# Antibody variants against a maleylpyruvate isomerase domain protein

This site mixes acidic loop residues, exposed backbone and aliphatic side chains with a second patch bearing glutamine, histidine and arginine. A binder has to cover the nonpolar surface while compensating polar groups for the water they lose. The target is a bacterial mycothiol-dependent maleylpyruvate isomerase metal-binding domain-containing protein, and the binder is an antibody Fv. All structures and outcomes here are computed, not measured, and real binding may differ.

Target: MDSDAIWHHIDTERAALADILETLPDDAWRVPSLCDAWTVRDVAAHLCFAQAGIRDILRPALRSGLRYNATIRTSAIDSPLTHPEIIATLRGFAGSRRTAVGVTEREALLDTLIHTQDICVPLDIDHRAPTDAAVAALERVIWWSRRMPLGPRLRHLHLVATDADWEWGSGRRVEGTVQWLLLAAAGRSVAHQHLRGDVRALA

Starting design: VH: QVQLVQSGAEVKKPGASVKVSCKAFGYTFVSLKMHWVRQAPGQGLEWVGWILIILGTTKYAQKFQGRVTMTRDTSISTAYMELSRLRSDDTAVYYCARGPGAGLRHVLGVWGQGTMVTVSS VL: DIQMTQSPSSVSASVGDRVTIACRASQDIYFELNWYQQRPGKAPQLLIYANEKLFSGVPSRFSGSGSGTDFTLTINSLQPEDFATYYCQQSHSSSLTFGGGTKLEIK

Co-folded model of the target and the binder:
Amino acid sequence: MDSDAIWHHIDTERAALADILETLPDDAWRVPSLCDAWTVRDVAAHLCFAQAGIRDILRPALRSGLRYNATIRTSAIDSPLTHPEIIATLRGFAGSRRTAVGVTEREALLDTLIHTQDICVPLDIDHRAPTDAAVAALERVIWWSRRMPLGPRLRHLHLVATDADWEWGSGRRVEGTVQWLLLAAAGRSVAHQHLRGDVRALA
Amino acid sequence: QVQLVQSGAEVKKPGASVKVSCKAFGYTFVSLKMHWVRQAPGQGLEWVGWILIILGTTKYAQKFQGRVTMTRDTSISTAYMELSRLRSDDTAVYYCARGPGAGLRHVLGVWGQGTMVTVSS
Amino acid sequence: DIQMTQSPSSVSASVGDRVTIACRASQDIYFELNWYQQRPGKAPQLLIYANEKLFSGVPSRFSGSGSGTDFTLTINSLQPEDFATYYCQQSHSSSLTFGGGTKLEIK
């Protein structure tokens, strides 16, 4: 997938998320997200800073104890942005290709796609990214999983998409839609109920 | 306990409308879709549609497009289904149902008791 | 819409028997197939989701199998409380569809 296609998907996903957020009543913003210790509001505020912290995206939920990345998580929680300001900021990114230092457009893609689902899944919203965008994000998560001790260990799994001609790896078979495979690979255990196979290796 | 309690039976004439209510207990009402499923006497289950409670957006089975409206009132944790221009073949038990939770979509884990709607001349 | 076809429409069996019920989808739905039990005069109840996963509280004598377009519900060692109608339902689409039902009569 070339750079122009990646940025088109990022722009489209940010606009879709802004549209969703615009319809939320205030109570929905306080619902816990798939990100440990963050609400829907906190995830949306994090996306306004355009910071693609790979450790924050791929870190599995901790079972007990509240552990914060003091810089990134505190910035999202303490952000002064109101709901309308968050929405306006996300819409204002349209056409921008700016990324944080040391991150690529592929990190921006996976950050946007995964965090949109961190909002939508807890709210039961049937939002779906295009399959090719989700594949590109999943491939980048896998690329990171082989290089950093972050997130679930994928090395002994055979991931098989049900909604695309895509698979990866060898070993114990795990199958589902690319989007649920992406969330599982990114440490979101709620995805396991949507997958067939022995998903415990994803923990 | 999670429970869905529906309004009582209705008798209507052809051409009228009916509005069935479904009050939710024991969970965060806005966190899940509400589905409506009907069952004509002696027949199988037929999906009517769903409403995403948090947004108020809907999806209807093609058969009901233009005749069904699903709404909700979050202040009283109640979902509604209104069916207009009733015909005798709309006679059925109408169920509300929600997912089991935990991100399981389009699976119906909790059901209301049903509301009989009879359409007769 | 995805059409779901169940067979047989009814079956009679004795307590202790093994019964199988078939469900066929008009297109590939992978493993996104659910099963419901409806006892006479009652609302349906979820038995199995994602083809083979037992819902909470469902006895292990119920099992689901298959994939793609062909699915089977199996009830091992029938009990008197299993007298009911069984429905399959696909969750592959956000537009749900049900099979026509299979009535299980216990002698």

Numbering is sequential along each chain, and residues labelled heavy-chain or light-chain belong to the binder.

## Round 1: heavy-chain Ala102Ile, light-chain Phe31Trp

This mutant shows enhanced predicted binding and becomes the running best. In CDR-H3, heavy-chain Ala102 only grazes the target, whereas isoleucine hydrogen-bonds through its backbone to target Gln193. In CDR-L1, tryptophan keeps phenylalanine's packing against target Glu175, Gly176, Leu195 and Arg196 and adds Thr162. Heavy-chain His106 loses its hydrogen bond to target Asp126. Either change could account for the gain.

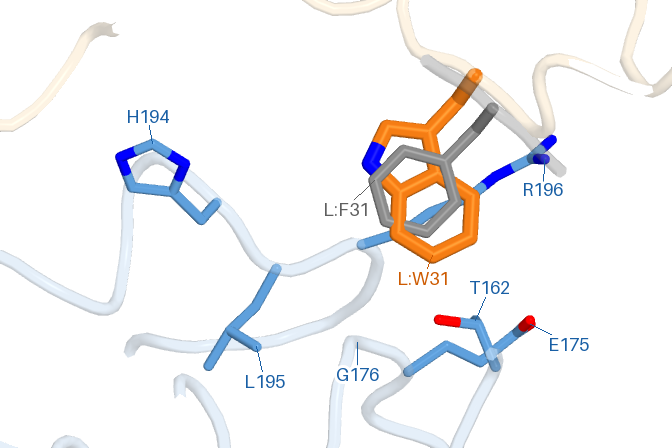
Light-chain Phe31Trp near target Thr162, Glu175 and Arg196, with the old side chain gray, the new one orange and target residues blue. The close-ups each come from a single predicted structure, whose polar contacts are dashed; the text goes by what most predictions agree on, which may be fewer bonds.

## Round 2: heavy-chain Ser31Met and Gly103Tyr

Relative to the running best, predicted binding deteriorates sharply. Beforehand, heavy-chain Ser31 in CDR-H1 brushes target residues 122–124, and the heavy-chain Gly103 backbone hydrogen-bonds to target His194. The variant cannot be placed reliably, so crowding by the larger side chains is only a guess.

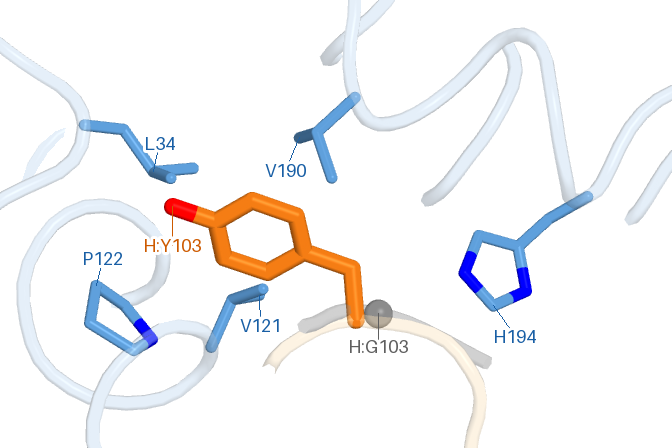
Heavy-chain Gly103Tyr with target Pro122, Val190 and His194.

## Round 3: heavy-chain Leu52Gly, light-chain Glu52Lys

These changes are expected to weaken binding greatly. Glycine removes CDR-H2 packing against target Asp124 and Ile125, while lysine puts a positive CDR-L2 charge near target Arg196. Both are plausible costs, but the modelled complex is too uncertain to tell.

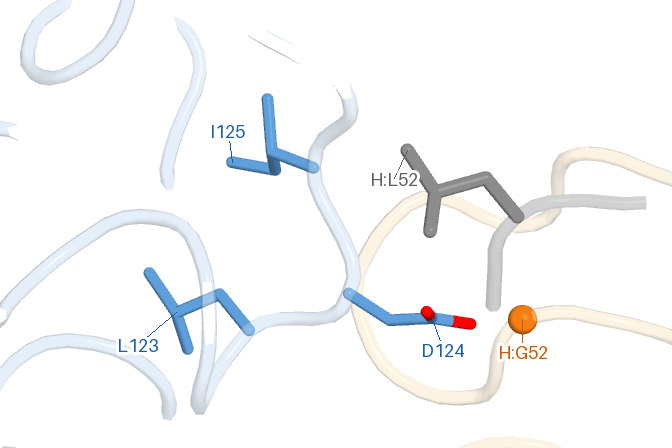
Heavy-chain Leu52Gly with target Leu123, Asp124 and Ile125.

## Round 4: heavy-chain Leu52Asn

In this mutant, modelled binding is greatly enhanced, and the change is carried forward. Leucine's packing gives way to a hydrogen bond from asparagine to the target Leu123 backbone. Heavy-chain Ser31 and the heavy-chain Leu32 backbone now bond to target Asp124, and that leucine rests against target Leu123. Heavy-chain Lys33 loses its salt bridges to target Asp124 and Asp126. A compact, neutral amide seems to suit the exposed backbone and let CDR-H1 settle alongside.

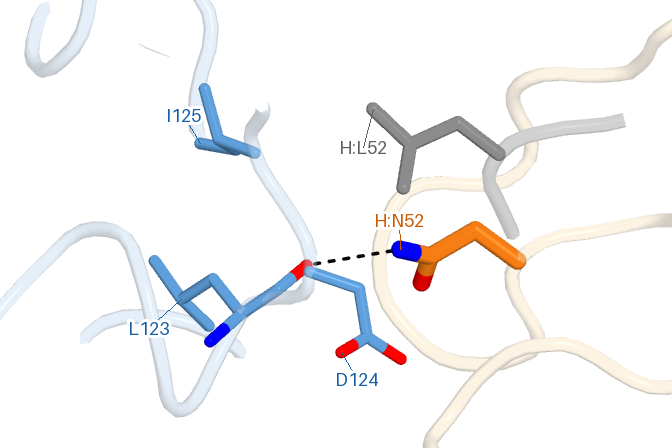
Heavy-chain Leu52Asn with target Leu123, Asp124 and Ile125.

## Round 5: heavy-chain Ser31Glu and Arg105His

Against the running best, computed binding deteriorates severely. Glutamate gives up serine's hydrogen bond to target Asp124 and finds no lasting partner. In CDR-H3, histidine bonds to the target Val121 backbone but lacks arginine's salt bridge to target Asp126. Making the binder more negative beside this acidic loop may be the cost.

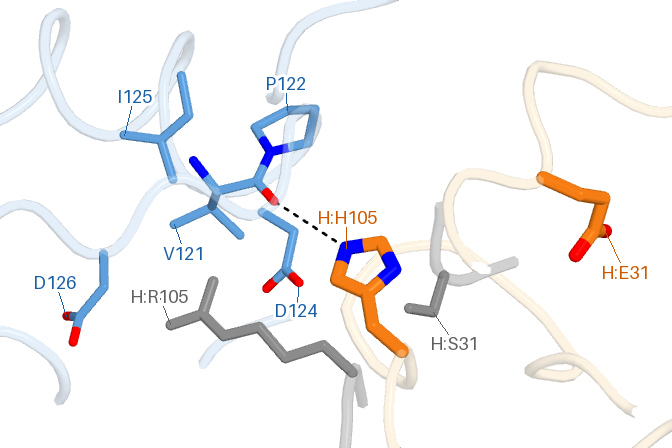
Heavy-chain Arg105His and Ser31Glu with target Val121, Asp124 and Asp126.

## Round 6: heavy-chain Leu32Asn, light-chain Tyr30Phe and Ala50Pro

The predicted effect is to weaken binding. Heavy-chain Asn32 trades packing against target Leu123 for a hydrogen bond to the target Pro122 backbone. The changed light-chain positions keep their contacts, but light-chain Lys53 loses its bonds to the backbone of target His192 and Leu195. Lost nonpolar cover or a disturbed CDR-L2 could be responsible.

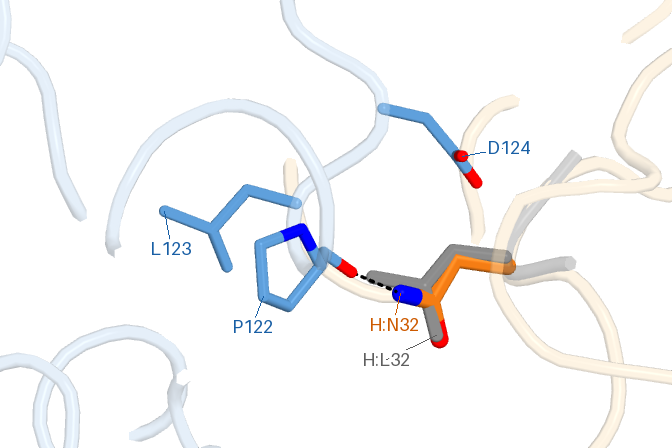
Heavy-chain Leu32Asn with target Pro122, Leu123 and Asp124.

## Round 7: heavy-chain Asn52Phe, Ile54Tyr and Gly103Ser

This mutant has greatly diminished predicted binding. Phenylalanine cannot supply asparagine's hydrogen bond to target Leu123, tyrosine enlarges a residue lying against target Ala28 and Val31, and serine may constrain the backbone that bonds to target His194. No dependable complex emerges to test these explanations.

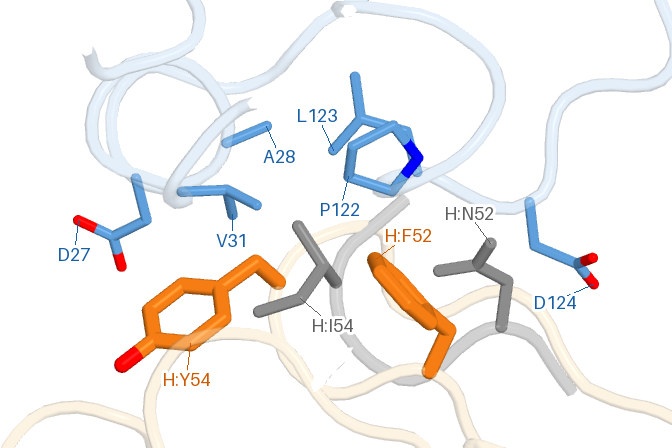
Heavy-chain Ile54Tyr and Asn52Phe with target Ala28, Val31 and Leu123.

## Round 8: heavy-chain Arg105Pro, light-chain Tyr30Asn and Trp31Phe

Relative to the running best, predicted binding improves, and all three changes are kept. Proline stays against target Asp124 while giving up the salt bridge to target Asp126, which appears dispensable here. Light-chain Asn30 retains tyrosine's packing against target Thr162 and adds a hydrogen bond to it. The restored light-chain Phe31 leaves target Thr162, Glu175 and Gly176 to lie against His194, Leu195 and Arg196. Better polar pairing may help, though no change is tested alone.

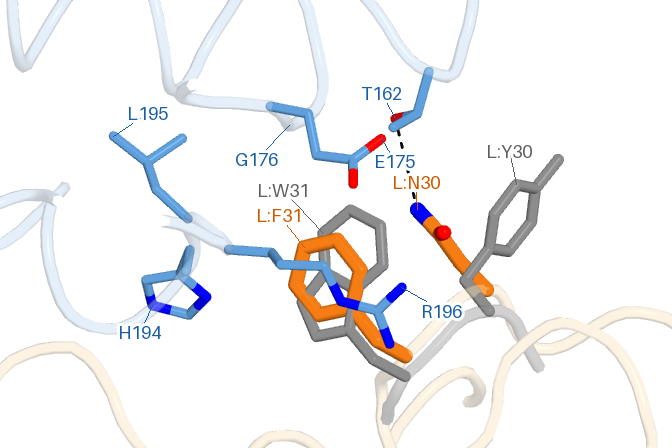
Light-chain Trp31Phe and Tyr30Asn with target Thr162, His194, Leu195 and Arg196.

## Round 9: heavy-chain Leu104Tyr, light-chain Phe31Gln

This pair is expected to weaken binding. Tyrosine extends leucine's contact with target Gln193 to Val190. Glutamine abandons phenylalanine's patch for target Gln193 and Val199. The binder shifts, and heavy-chain Leu32, Lys33 and Asn52 lose hydrogen bonds to target Leu123 or Asp124, which probably outweighs the new contacts.

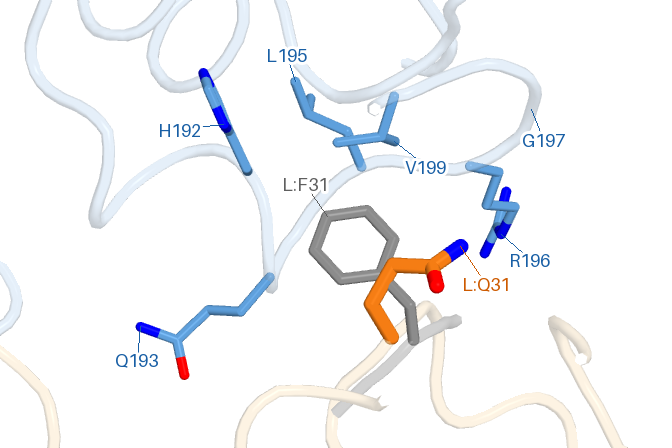
Light-chain Phe31Gln with target Gln193, Arg196 and Val199, the old binder overlaid on the new pose.

## Round 10: heavy-chain Leu55Val, Ile102Val and Leu104Tyr

Modelled binding is diminished in this mutant. Heavy-chain Val55 keeps contact with target Ile125 and adds Leu24, while the tyrosine adds a hydrogen bond to target Gln193. Heavy-chain Val102 meets target Pro122 but lacks isoleucine's backbone bond to Gln193. That loss may matter, but the contacts, mostly gains, do not clearly explain the result.

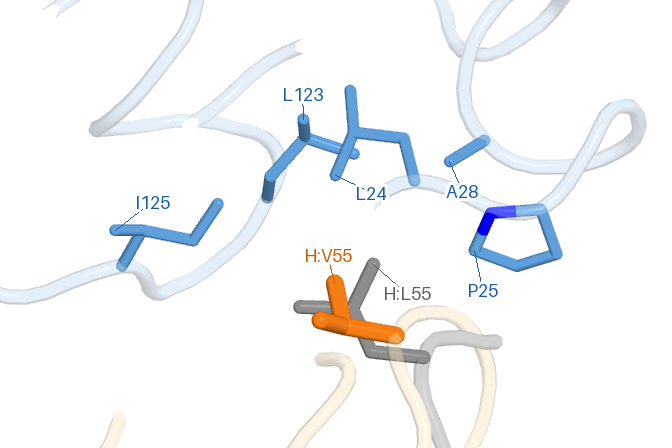
Heavy-chain Leu55Val with target Leu24, Pro25 and Ile125.

## Round 11: heavy-chain Asn52Lys and Pro105Glu

Compared with the running best, computed binding deteriorates steeply. A long cation replaces the amide bonded to target Leu123, and an acid replaces the proline touching target Asp124. Poor fit and repulsion are possible, although no trustworthy arrangement is available to inspect.

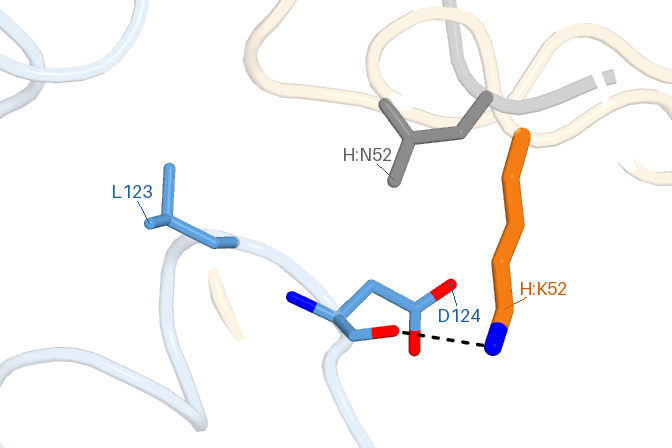
Heavy-chain Asn52Lys with target Leu123 and Asp124.

## Round 12: heavy-chain Val30Thr and Lys33Tyr

The computed effect is to weaken binding. Heavy-chain position 30 has no persistent target contact with either side chain. Tyrosine still lies against target Asp124, but bonds to that residue's backbone instead of bonding through its own. Removing a positive charge near the acidic loop may hurt, though the contacts leave this unresolved.

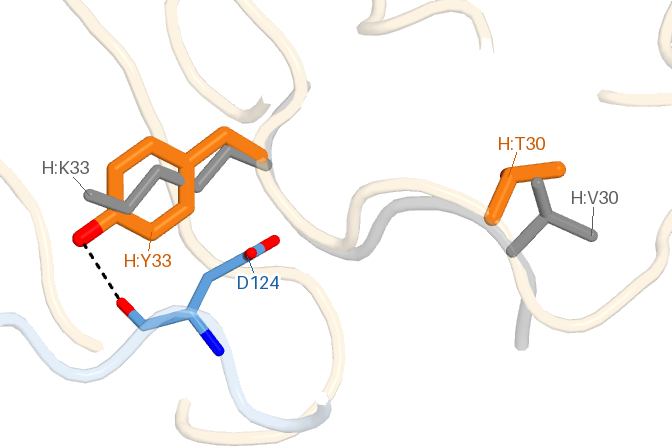
Heavy-chain Lys33Tyr and Val30Thr with target Asp124.

## Round 13: heavy-chain Asn52Arg and Leu55Tyr

This mutant's predicted binding is greatly diminished. Arginine bonds to the backbone of target Asp124 instead of Leu123, and tyrosine leaves target Ile125 for Thr23. Heavy-chain Phe29 loses contact with target Val31 and Pro32, as does heavy-chain Leu32 with target Leu123. Extra bulk in CDR-H2 may be displacing CDR-H1.

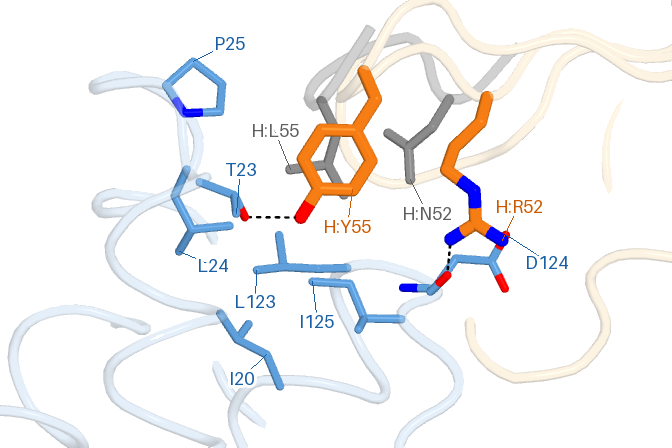
Heavy-chain Leu55Tyr and Asn52Arg with target Thr23, Leu123, Asp124 and Ile125.

## Round 14: heavy-chain Tyr27Phe and Asn52Asp, light-chain Asn51Glu

Relative to the running best, predicted binding deteriorates. Aspartate matches asparagine in size but cannot donate its hydrogen bond to target Leu123, and it brings negative charge close to target Asp124. Heavy-chain Phe29 again loses its packing. The other changed positions make marginal contact at most, so aspartate is the likeliest cause, though it is not isolated.

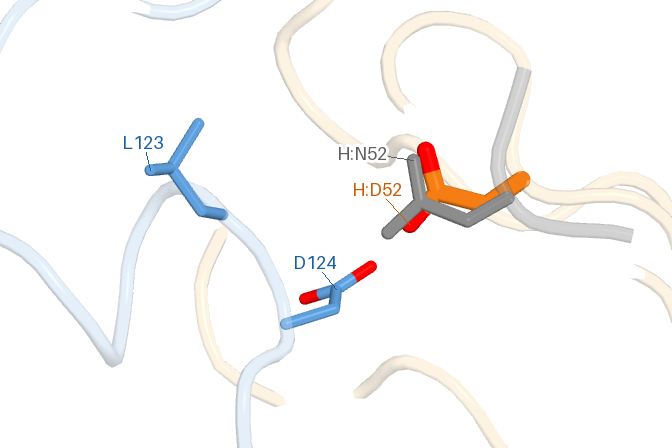
Heavy-chain Asn52Asp with target Leu123 and Asp124.

## Final design and interface

The round 8 variant ranks highest, with predicted binding far better than the start and a confidently modelled interface. It carries heavy-chain Leu52Asn, Ala102Ile and Arg105Pro, plus light-chain Tyr30Asn.

Final design: VH: QVQLVQSGAEVKKPGASVKVSCKAFGYTFVSLKMHWVRQAPGQGLEWVGWINIILGTTKYAQKFQGRVTMTRDTSISTAYMELSRLRSDDTAVYYCARGPGIGLPHVLGVWGQGTMVTVSS VL: DIQMTQSPSSVSASVGDRVTIACRASQDINFELNWYQQRPGKAPQLLIYANEKLFSGVPSRFSGSGSGTDFTLTINSLQPEDFATYYCQQSHSSSLTFGGGTKLEIK

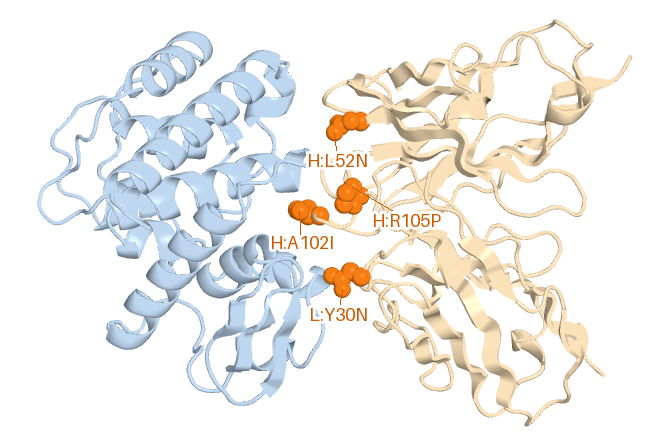
The final complex, with the target pale blue, the binder pale orange and side chains that differ from the start as orange spheres.

At the target's Leu123–Ile125 loop, the predictions favor a compact, neutral hydrogen-bond donor, heavy-chain Asn52, the only change tested alone. Around it they favor nonpolar packing from heavy-chain Phe29, Leu32, Ile54 and Leu55, with heavy-chain Lys33 and Pro105 against target Asp124.

Along target Gln193–Arg196, they favor backbone hydrogen bonds from heavy-chain Ile102 and Gly103, an aromatic ring at light-chain position 31, a salt bridge from light-chain Glu52 and a hydrogen bond from light-chain Lys53. Nearby, light-chain Asn30 gives target Thr162 a small polar partner.

On the less certain evidence of combined changes, the predictions disfavor bulk, charge or glycine at heavy-chain position 52, any side chain at heavy-chain position 103, tyrosine at heavy-chain position 104, and new acids near target Asp124 and Asp126.